User: The target is a bacterial putative nucleotidyltransferase: MERDHVIAALKAHEQELRTTGVLSVSLFGSVARGEDSAHDVDVAVRLSENFSAPGLDYFSRLSELEGRLSGILGCKVDVIEEPVRKKRFQTEIDRDRALAF

The starting binder is a nanobody, numbered sequentially along its chain: EVQLVESGGGLVQPGGSLRLSCAASGFTISSYSMSWVRQAPGKGLEWIGRIYRIGYILYNPSLKSLVTISRDNSKNTLYLQMNSLRAEDTATYYCARGGAIYSSDGYFYLGPGDYWGQGTTVTVSS

Predicted starting complex, target first:
């Protein structure tokens, strides 16, 4: 999946994603660096307080978001919520970041 | 062929510790997110935690104090260390490439492209 196609697809679904509680979406990792042949897409998100509805655990909702993003992009998506508490990992995300919205 | 083989299960006394292993073949574990999941008898699946490709680990908060996930890339193996085991930790433990997808029907399913091991059974009993 090419970076610019991924960003365009995410922007095209921005309003839908914001309605579910997604405040921002950024790429990181190999796709964000423009590396060819990557099949999984690494996505960092910021989420609203309303993202986790009562009665379902946070991880179930994160999994649903990954499924939705995978449907939009046509490939497997791994989602990490920001901020990430370990500085080393946040630095890696920030180094490669390509903001979609 | 992608395979995941869990091992290290068995009978352990309450308060004990156990390390489970998940040997991967057919792919490099550091190239994928990997998860541990368990299923107690008569219960649904419970997500334990995920290690991301970059090495960040996300735990189920209710289990965080009991478990540690790690991987050894030179052995292509994922580990689950469990401490202070209780009877309610009796379950079959599975490793998975990727994560389970939660659906609106209230059940977890394998997502597209996910692989699941056969599981290893842990019994915590006096």
């Amino acid at each position: 999946m090419e970076r610019d196609h991924v960003i365009a697809a995410l922007k095209a679904h921005e309003q839908e994603l914001r309605t579910t509680g997604v405040l921002s979406v950024s790429l990181f990792g190999s796709v964000a660096r423009g590396e060819d042949s990557a099949h999984d897409v690494d996505v960092a998100v910021r989420l609203s307080e309303n993202f986790s509805a009562p009665g379902l655990d946070y991880f179930s909702r994160l999994s649903e978001l990954e499924g939705r993003l995978s449907g939009i992009l046509g490939c497997k998506v791994d989602v990490i919520e920001e901020p990430v508490r370990k500085k080393r990992f946040q630095t890696e995300i920030d180094r490669d970041r390509a903001l979609a919205f | 062929e992608v395979q995941l083989v869990e091992s290290g299960g068995g009978l352990v006394q309450p308060g004990g510790s156990l390390r489970l292993s998940c040997a991967a073949s057919g792919f490099t574990i550091s190239s994928y997110s990997m998860s541990w999941v368990r299923q107690a008898p008569g219960k649904g699946l419970e997500w334990i935690g995920r290690i991301y490709r970059i090495g960040y680990i996300l735990y189920n908060p209710s289990l965080k104090s009991l478990v540690t996930i790690s991987r050894d890339n030179s052995k292509n193996t994922l580990y689950l260390q469990m401490n202070s085991l209780r009877a309610e930790d009796t379950a079959t433990y599975y490793c998975a490439r990727g994560g389970a997808i939660y659906s609106s029907d209230g059940y977890f399913y394998l997502g597209p492209g996910d692989y699941w091991g056969q599981g290893t059974t842990v019994t915590v009993s006096s």

All structures and binding changes here are computed predictions, not laboratory measurements.

In the binder's CDR2, R53 forms salt bridges with target D40, D42 and D78, while Y56 rests against target I80, V84 and F89. How would R53K+Y56F change the interaction?

Reply: It is predicted to weaken it greatly, leaving no reliable bound arrangement. Lysine may not span the aspartates as arginine does, and phenylalanine lacks tyrosine's hydroxyl, but either could be responsible. The starting sequence remains the template.

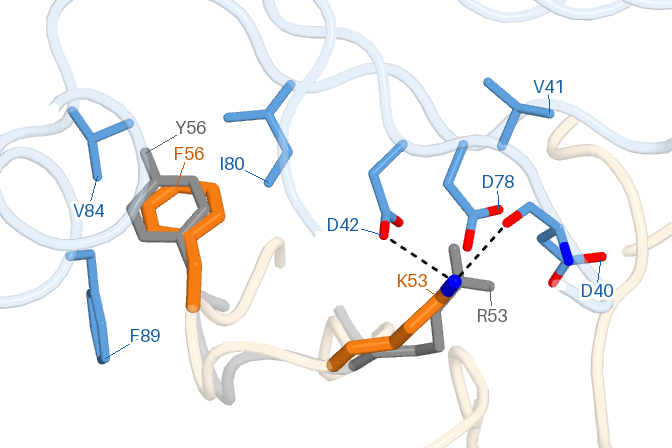
R53K+Y56F near target D40, D42, D78, I80, V84 and F89, with old side chains gray, new ones orange and target residues blue. Only one of the repeated predictions is pictured each time, with dashes for its possible hydrogen bonds; only those that persist from model to model count as bonds in the text.

User: Binder Y59 grazes target F59, and S104 in CDR3 grazes target E64. Tell me plainly whether Y59L+S104N helps or harms binding.

Reply: Neither, really, in the prediction. Both new residues keep the same faint contacts, suggesting peripheral positions. The template is unchanged.

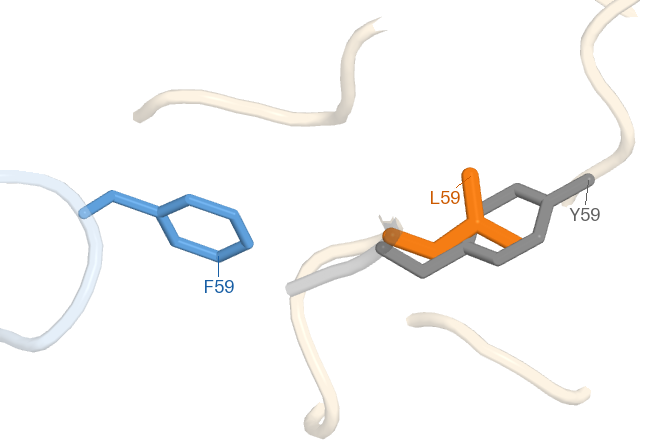
Y59L beside target F59.

User: Y52 in CDR2 lies against target V79 and I80 and hydrogen-bonds to the V79 backbone. I101 in CDR3 brushes target S63. What does Y52V+I101S do to binding?

Reply: It sharply weakens predicted binding, and the nanobody cannot be placed with confidence. Valine has neither tyrosine's ring nor its hydroxyl, a plausible cause, though I101S may contribute.

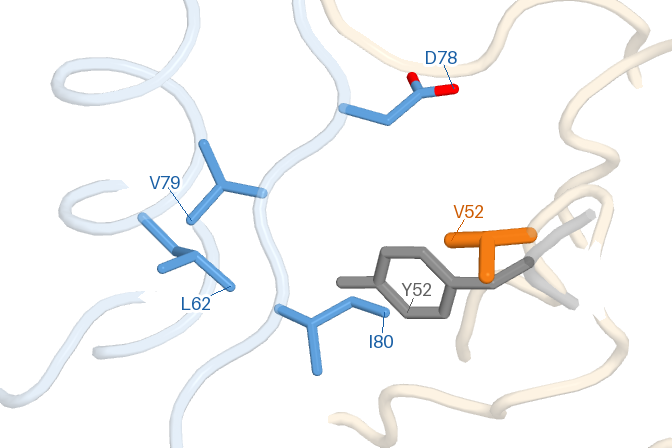
Y52V near target L62, D78, V79 and I80.

User: The backbone of A100 in CDR3 hydrogen-bonds to target S63. Does A100G reduce binding?

Reply: No, it increases predicted binding. G100 only skims target S63 and E66, without that hydrogen bond, but binder Y102 gains packing against target F59. Glycine's flexibility may let the loop settle differently. This variant becomes the template.

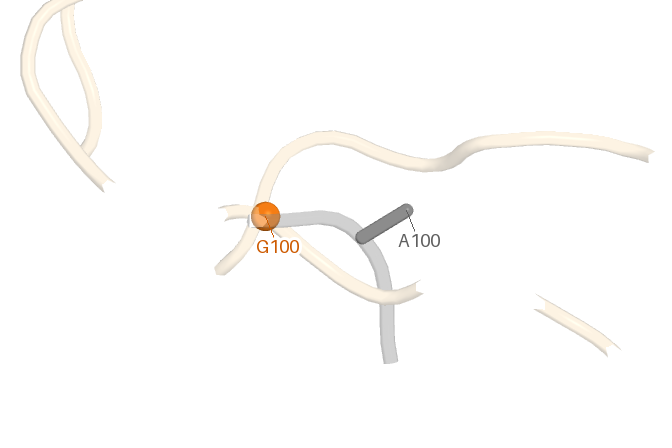
A100G in the binder.

User: Y32 in CDR1 lightly touches target H39 and D40, and G55 in CDR2 just reaches target F89. How would Y32L+G55N change the interaction?

Reply: It is expected to weaken it greatly. L32 keeps only the faint D40 contact, N55 still grazes F89, and binder Y102 loses its backbone hydrogen bond to target S63. That remote loss suggests a shift in the loops, which either substitution could cause.

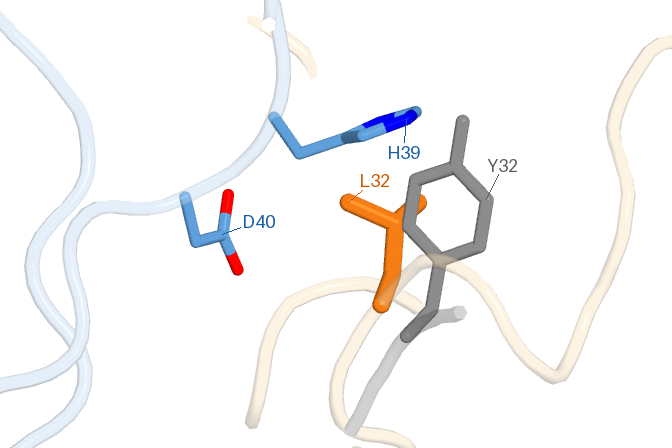
Y32L beside target H39 and D40.

User: Binder G55 skims target F89, and binder G100 skims target S63 and E66. Tell me plainly whether G55V+G100N helps or harms binding.

Reply: It harms predicted binding severely, and no dependable complex emerges. One or both loops may need glycine's small size or backbone freedom.

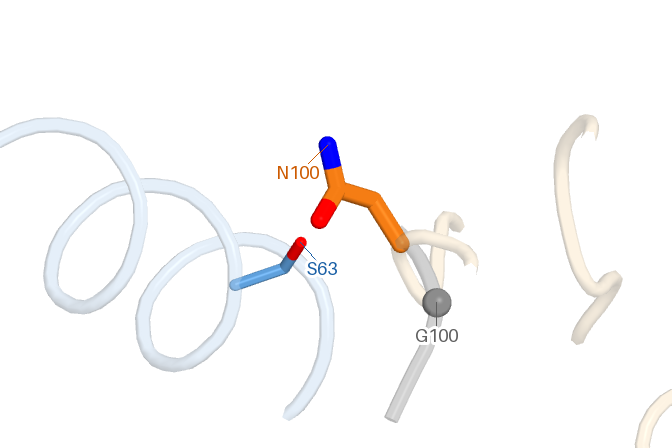
G100N beside target S63.

User: R50 in CDR2 forms a salt bridge with target E66. What does R50Y do to binding?

Reply: It weakens modelled binding substantially. Y50 hydrogen-bonds to target D78, but the salt bridge is gone, and binder Y52 loses its packing against D78. A neutral ring seems a poor replacement for a positive charge between these acidic residues.

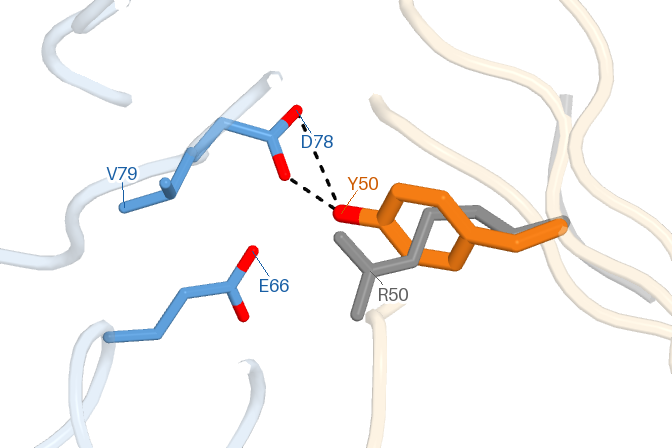
R50Y near target E66, D78 and V79.

User: In the template, Y52 sits against target D78, V79 and I80 and hydrogen-bonds to the V79 backbone. Does Y52F reduce binding?

Reply: Yes, the predicted reduction is large. F52 keeps all three packing partners, and binder R50 even gains a salt bridge with target D78, but the hydrogen bond disappears. Since only the hydroxyl is removed, that bond appears to be an important anchor.

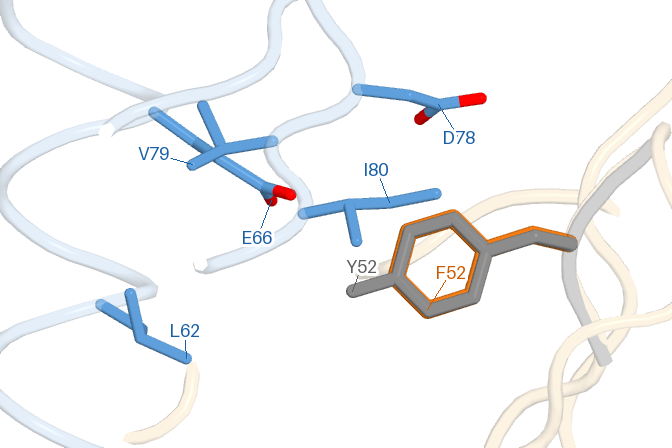
Y52F near target L62, E66, D78, V79 and I80.

User: Binder I101 makes only glancing contact with target S63. How would I101V change the interaction?

Reply: It would weaken it, according to the prediction. V101 still brushes S63, while binder R53 stops packing against target D40. The local contacts don't explain this; isoleucine's extra carbon may help support the binder's loops.

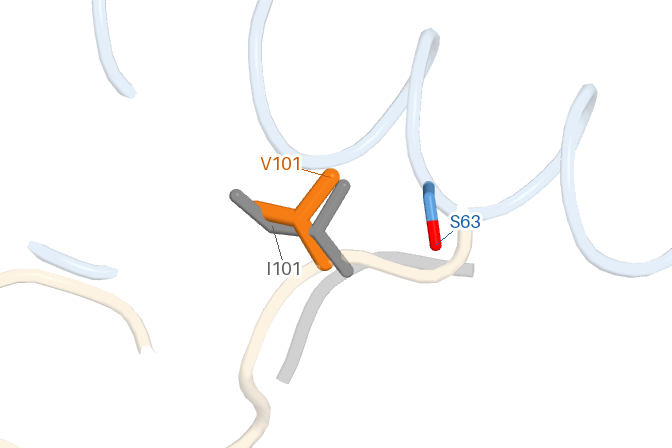
I101V beside target S63.

User: Back at binder Y52, with its ring against target D78, V79 and I80 and its bond to the V79 backbone, tell me plainly whether Y52V alone helps or harms binding.

Reply: It harms predicted binding badly, with no convincing placement on the target. The earlier paired variant therefore did not need I101S to fail. Valine probably forfeits both the hydrogen bond and the ring's packing.

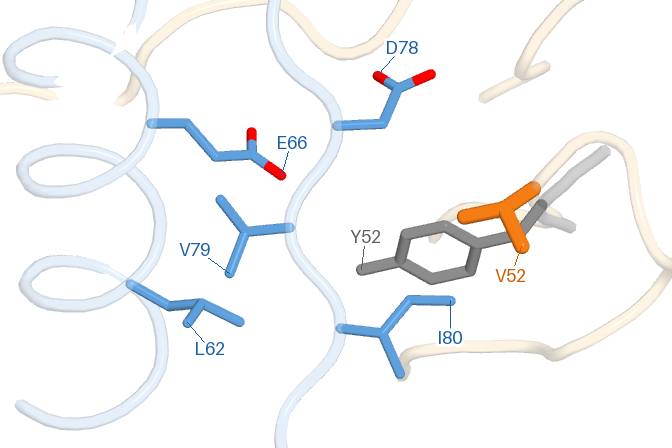
Y52V near target L62, E66, D78, V79 and I80.

User: I54 in CDR2 nestles against target F28 and F89. What does I54V do to binding?

Reply: It greatly weakens computed binding. V54 retains F89 but loses F28. This aromatic patch seems to need a hydrophobic side chain long enough to meet both rings, so even one carbon matters.

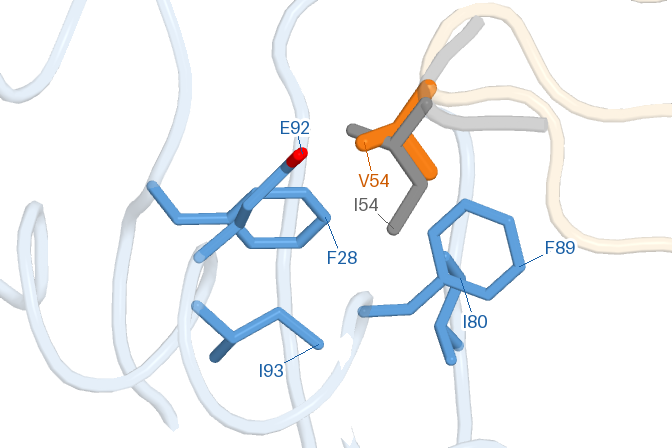
I54V near target F28, I80, F89, E92 and I93.

User: S33 in CDR1 hydrogen-bonds to target D78. Does S33Y reduce binding?

Reply: Yes, predicted binding falls steeply, and the bound arrangement becomes uncertain. Tyrosine also has a hydroxyl, but carries it much farther out, on a ring that probably cannot fit where serine does.

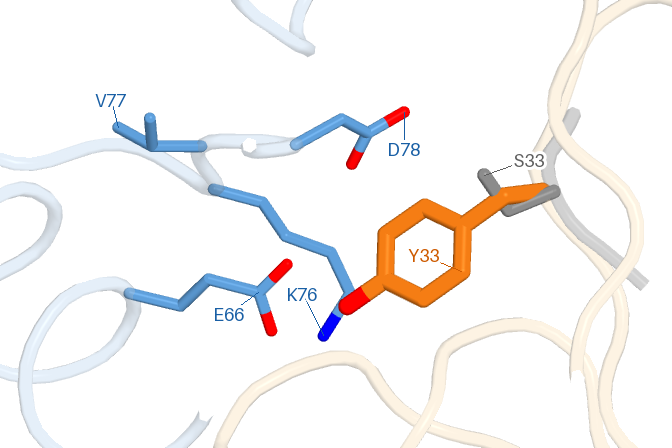
S33Y near target E66, K76, V77 and D78.

User: In the template, S104 just touches target S60. How would S104M change the interaction?

Reply: It is predicted to weaken it. M104 finds no lasting contact with the target. A longer nonpolar side chain may be left exposed here, though losing so faint a contact explains little.

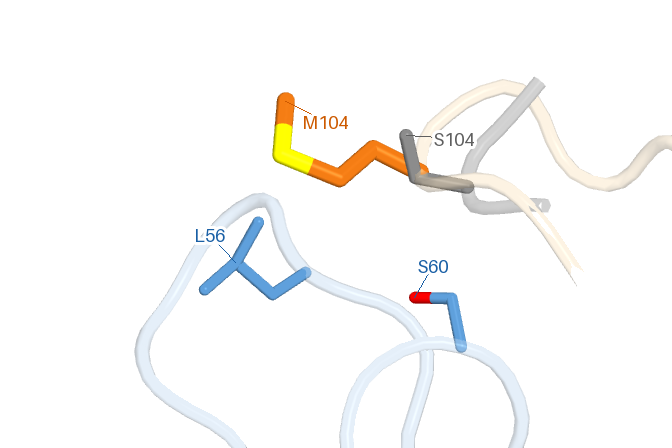
S104M near target L56 and S60.

User: Template R53 forms salt bridges with target D40 and D42, and also lies against D40 and hydrogen-bonds to its backbone. L58 in CDR2 leans on target F59. Tell me plainly whether R53V+L58F helps or harms binding.

Reply: It harms modelled binding greatly, leaving no trustworthy complex. Valine cannot pair with the aspartates, and phenylalanine may crowd target F59, but this variant cannot separate the two effects.

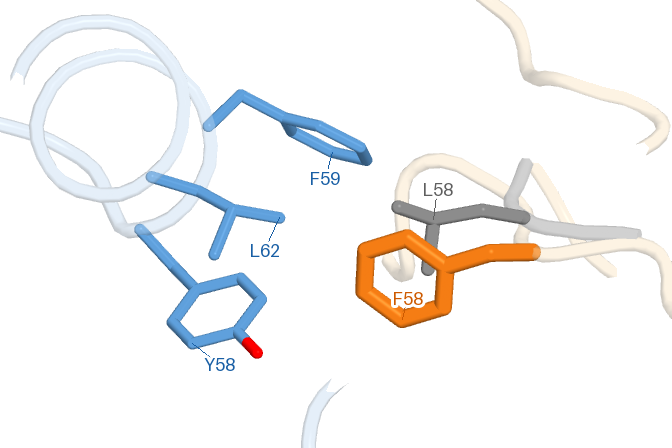
L58F near target Y58, F59 and L62.

User: In CDR3, Y102 rests on target L56 and F59, and its backbone hydrogen-bonds to target S63. Binder D105 has no consistent partner on the target. What does Y102I+D105N do to binding?

Reply: It strengthens predicted binding greatly. I102 gives up target L56, keeps the F59 packing and S63 bond, and adds a backbone hydrogen bond to target S60. N105 lightly touches target L56. Isoleucine may let the backbone approach this helix more closely, and removing a negative charge may suit a site rich in acidic residues, but neither substitution can be credited alone. Both join A100G in the template.

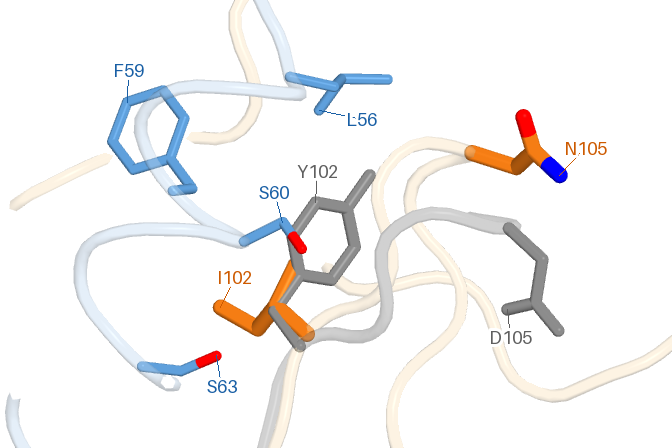
Y102I+D105N near target L56, F59, S60 and S63.

User: Also in CDR3, S103 brushes target L56 and S60, and P112 brushes target K76. Does S103D+P112E reduce binding?

Reply: No, predicted binding holds. The same light contacts persist, and E112 forms no salt bridge with target K76. Both positions probably lie at the rim, where water can surround a charge. The template stays as it is.

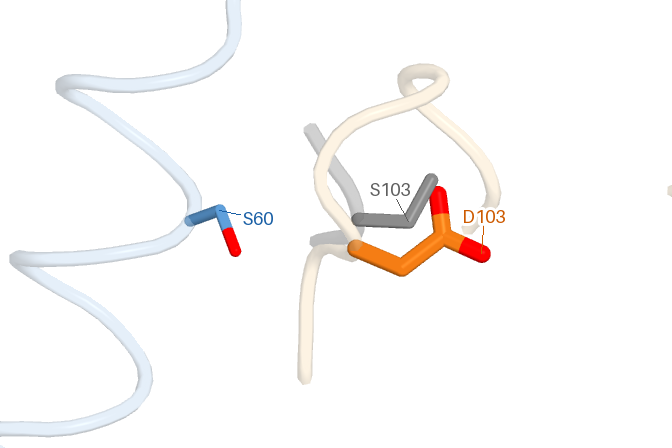
S103D beside target S60.

User: G98 in CDR3 makes marginal contact with target K76. How would G98D change the interaction?

Reply: It is expected to weaken it sharply. D98 presses against K76 but also sits close to the negative charge of target D40. Binder W47 and S104 gain packing against target L56 and D57, respectively, yet the repulsion, or the loss of glycine's flexibility, probably outweighs those gains.

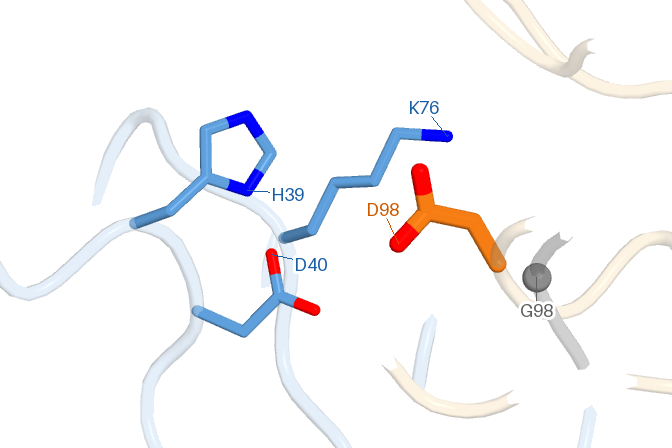
G98D near target H39, D40 and K76.

User: Binder Y52 contacts target D78, V79 and I80, bonding to the V79 backbone, while binder Y59 grazes target F59. Tell me plainly whether Y52N+Y59F helps or harms binding.

Reply: It harms predicted binding severely, and no reliable arrangement appears. Asparagine can form hydrogen bonds but is probably too short to replace tyrosine's. The other position 52 variants make Y52N the likelier cause, although it is not isolated here.

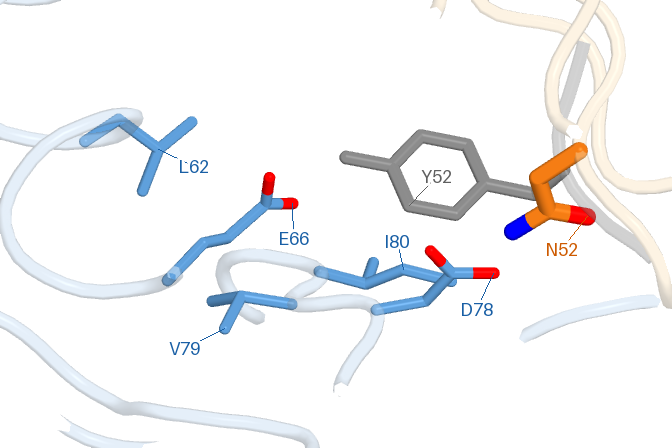
Y52N near target L62, E66, D78, V79 and I80.

User: Which design is best overall?

Reply: The template carrying A100G+Y102I+D105N, which has a confidently modelled interface and is predicted to bind far better than the start: EVQLVESGGGLVQPGGSLRLSCAASGFTISSYSMSWVRQAPGKGLEWIGRIYRIGYILYNPSLKSLVTISRDNSKNTLYLQMNSLRAEDTATYYCARGGGIISSNGYFYLGPGDYWGQGTTVTVSS

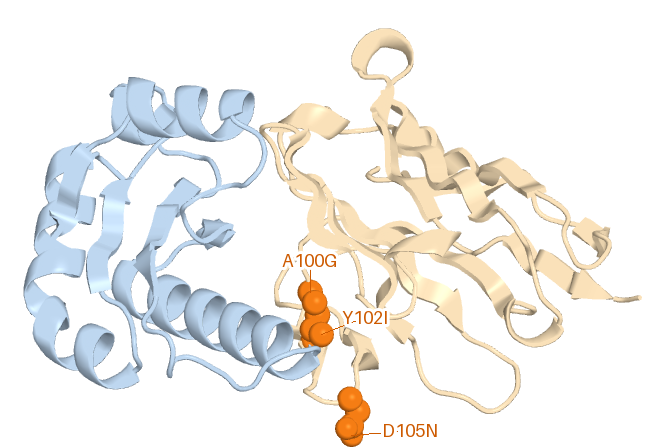
The whole final complex, with the target pale blue, the binder pale orange and side chains that differ from the start as orange spheres.

User: What does this target want from a binder?

Reply: The predictions favor preserving the CDR2 contacts while adjusting CDR3. Binder position 52 is best as tyrosine, whose hydroxyl reaches the target V79 backbone. Arginines at binder positions 50 and 53 suit the acidic surface, pairing in the final design with target E66 and D78, and with target D42, respectively, although R53 is only ever substituted alongside another residue. Small, polar S33 on the binder also bonds to target D78.

They favor hydrophobic coverage of two patches as well. Binder I54 and Y56 together cover target F28, I80, V84 and F89, with isoleucine's full length apparently important. Binder W47, L58, P61 and I102 gather around target F59.

In CDR3, the favored combination is G100, I101, I102 and N105, with the I102 backbone bonding to target S60 and S63. Binder D114 keeps its salt bridge with target K76. Binder positions 59, 103, 104 and 112 tolerate some substitutions without predicted gain.

The predictions argue against removing the binder's Y52 hydroxyl or R50 charge, shortening I54 or I101, and placing a bulky ring at 33, methionine at 104 or aspartate at 98, near target D40. Keeping binder G55 also looks safer, though that evidence comes only from paired substitutions.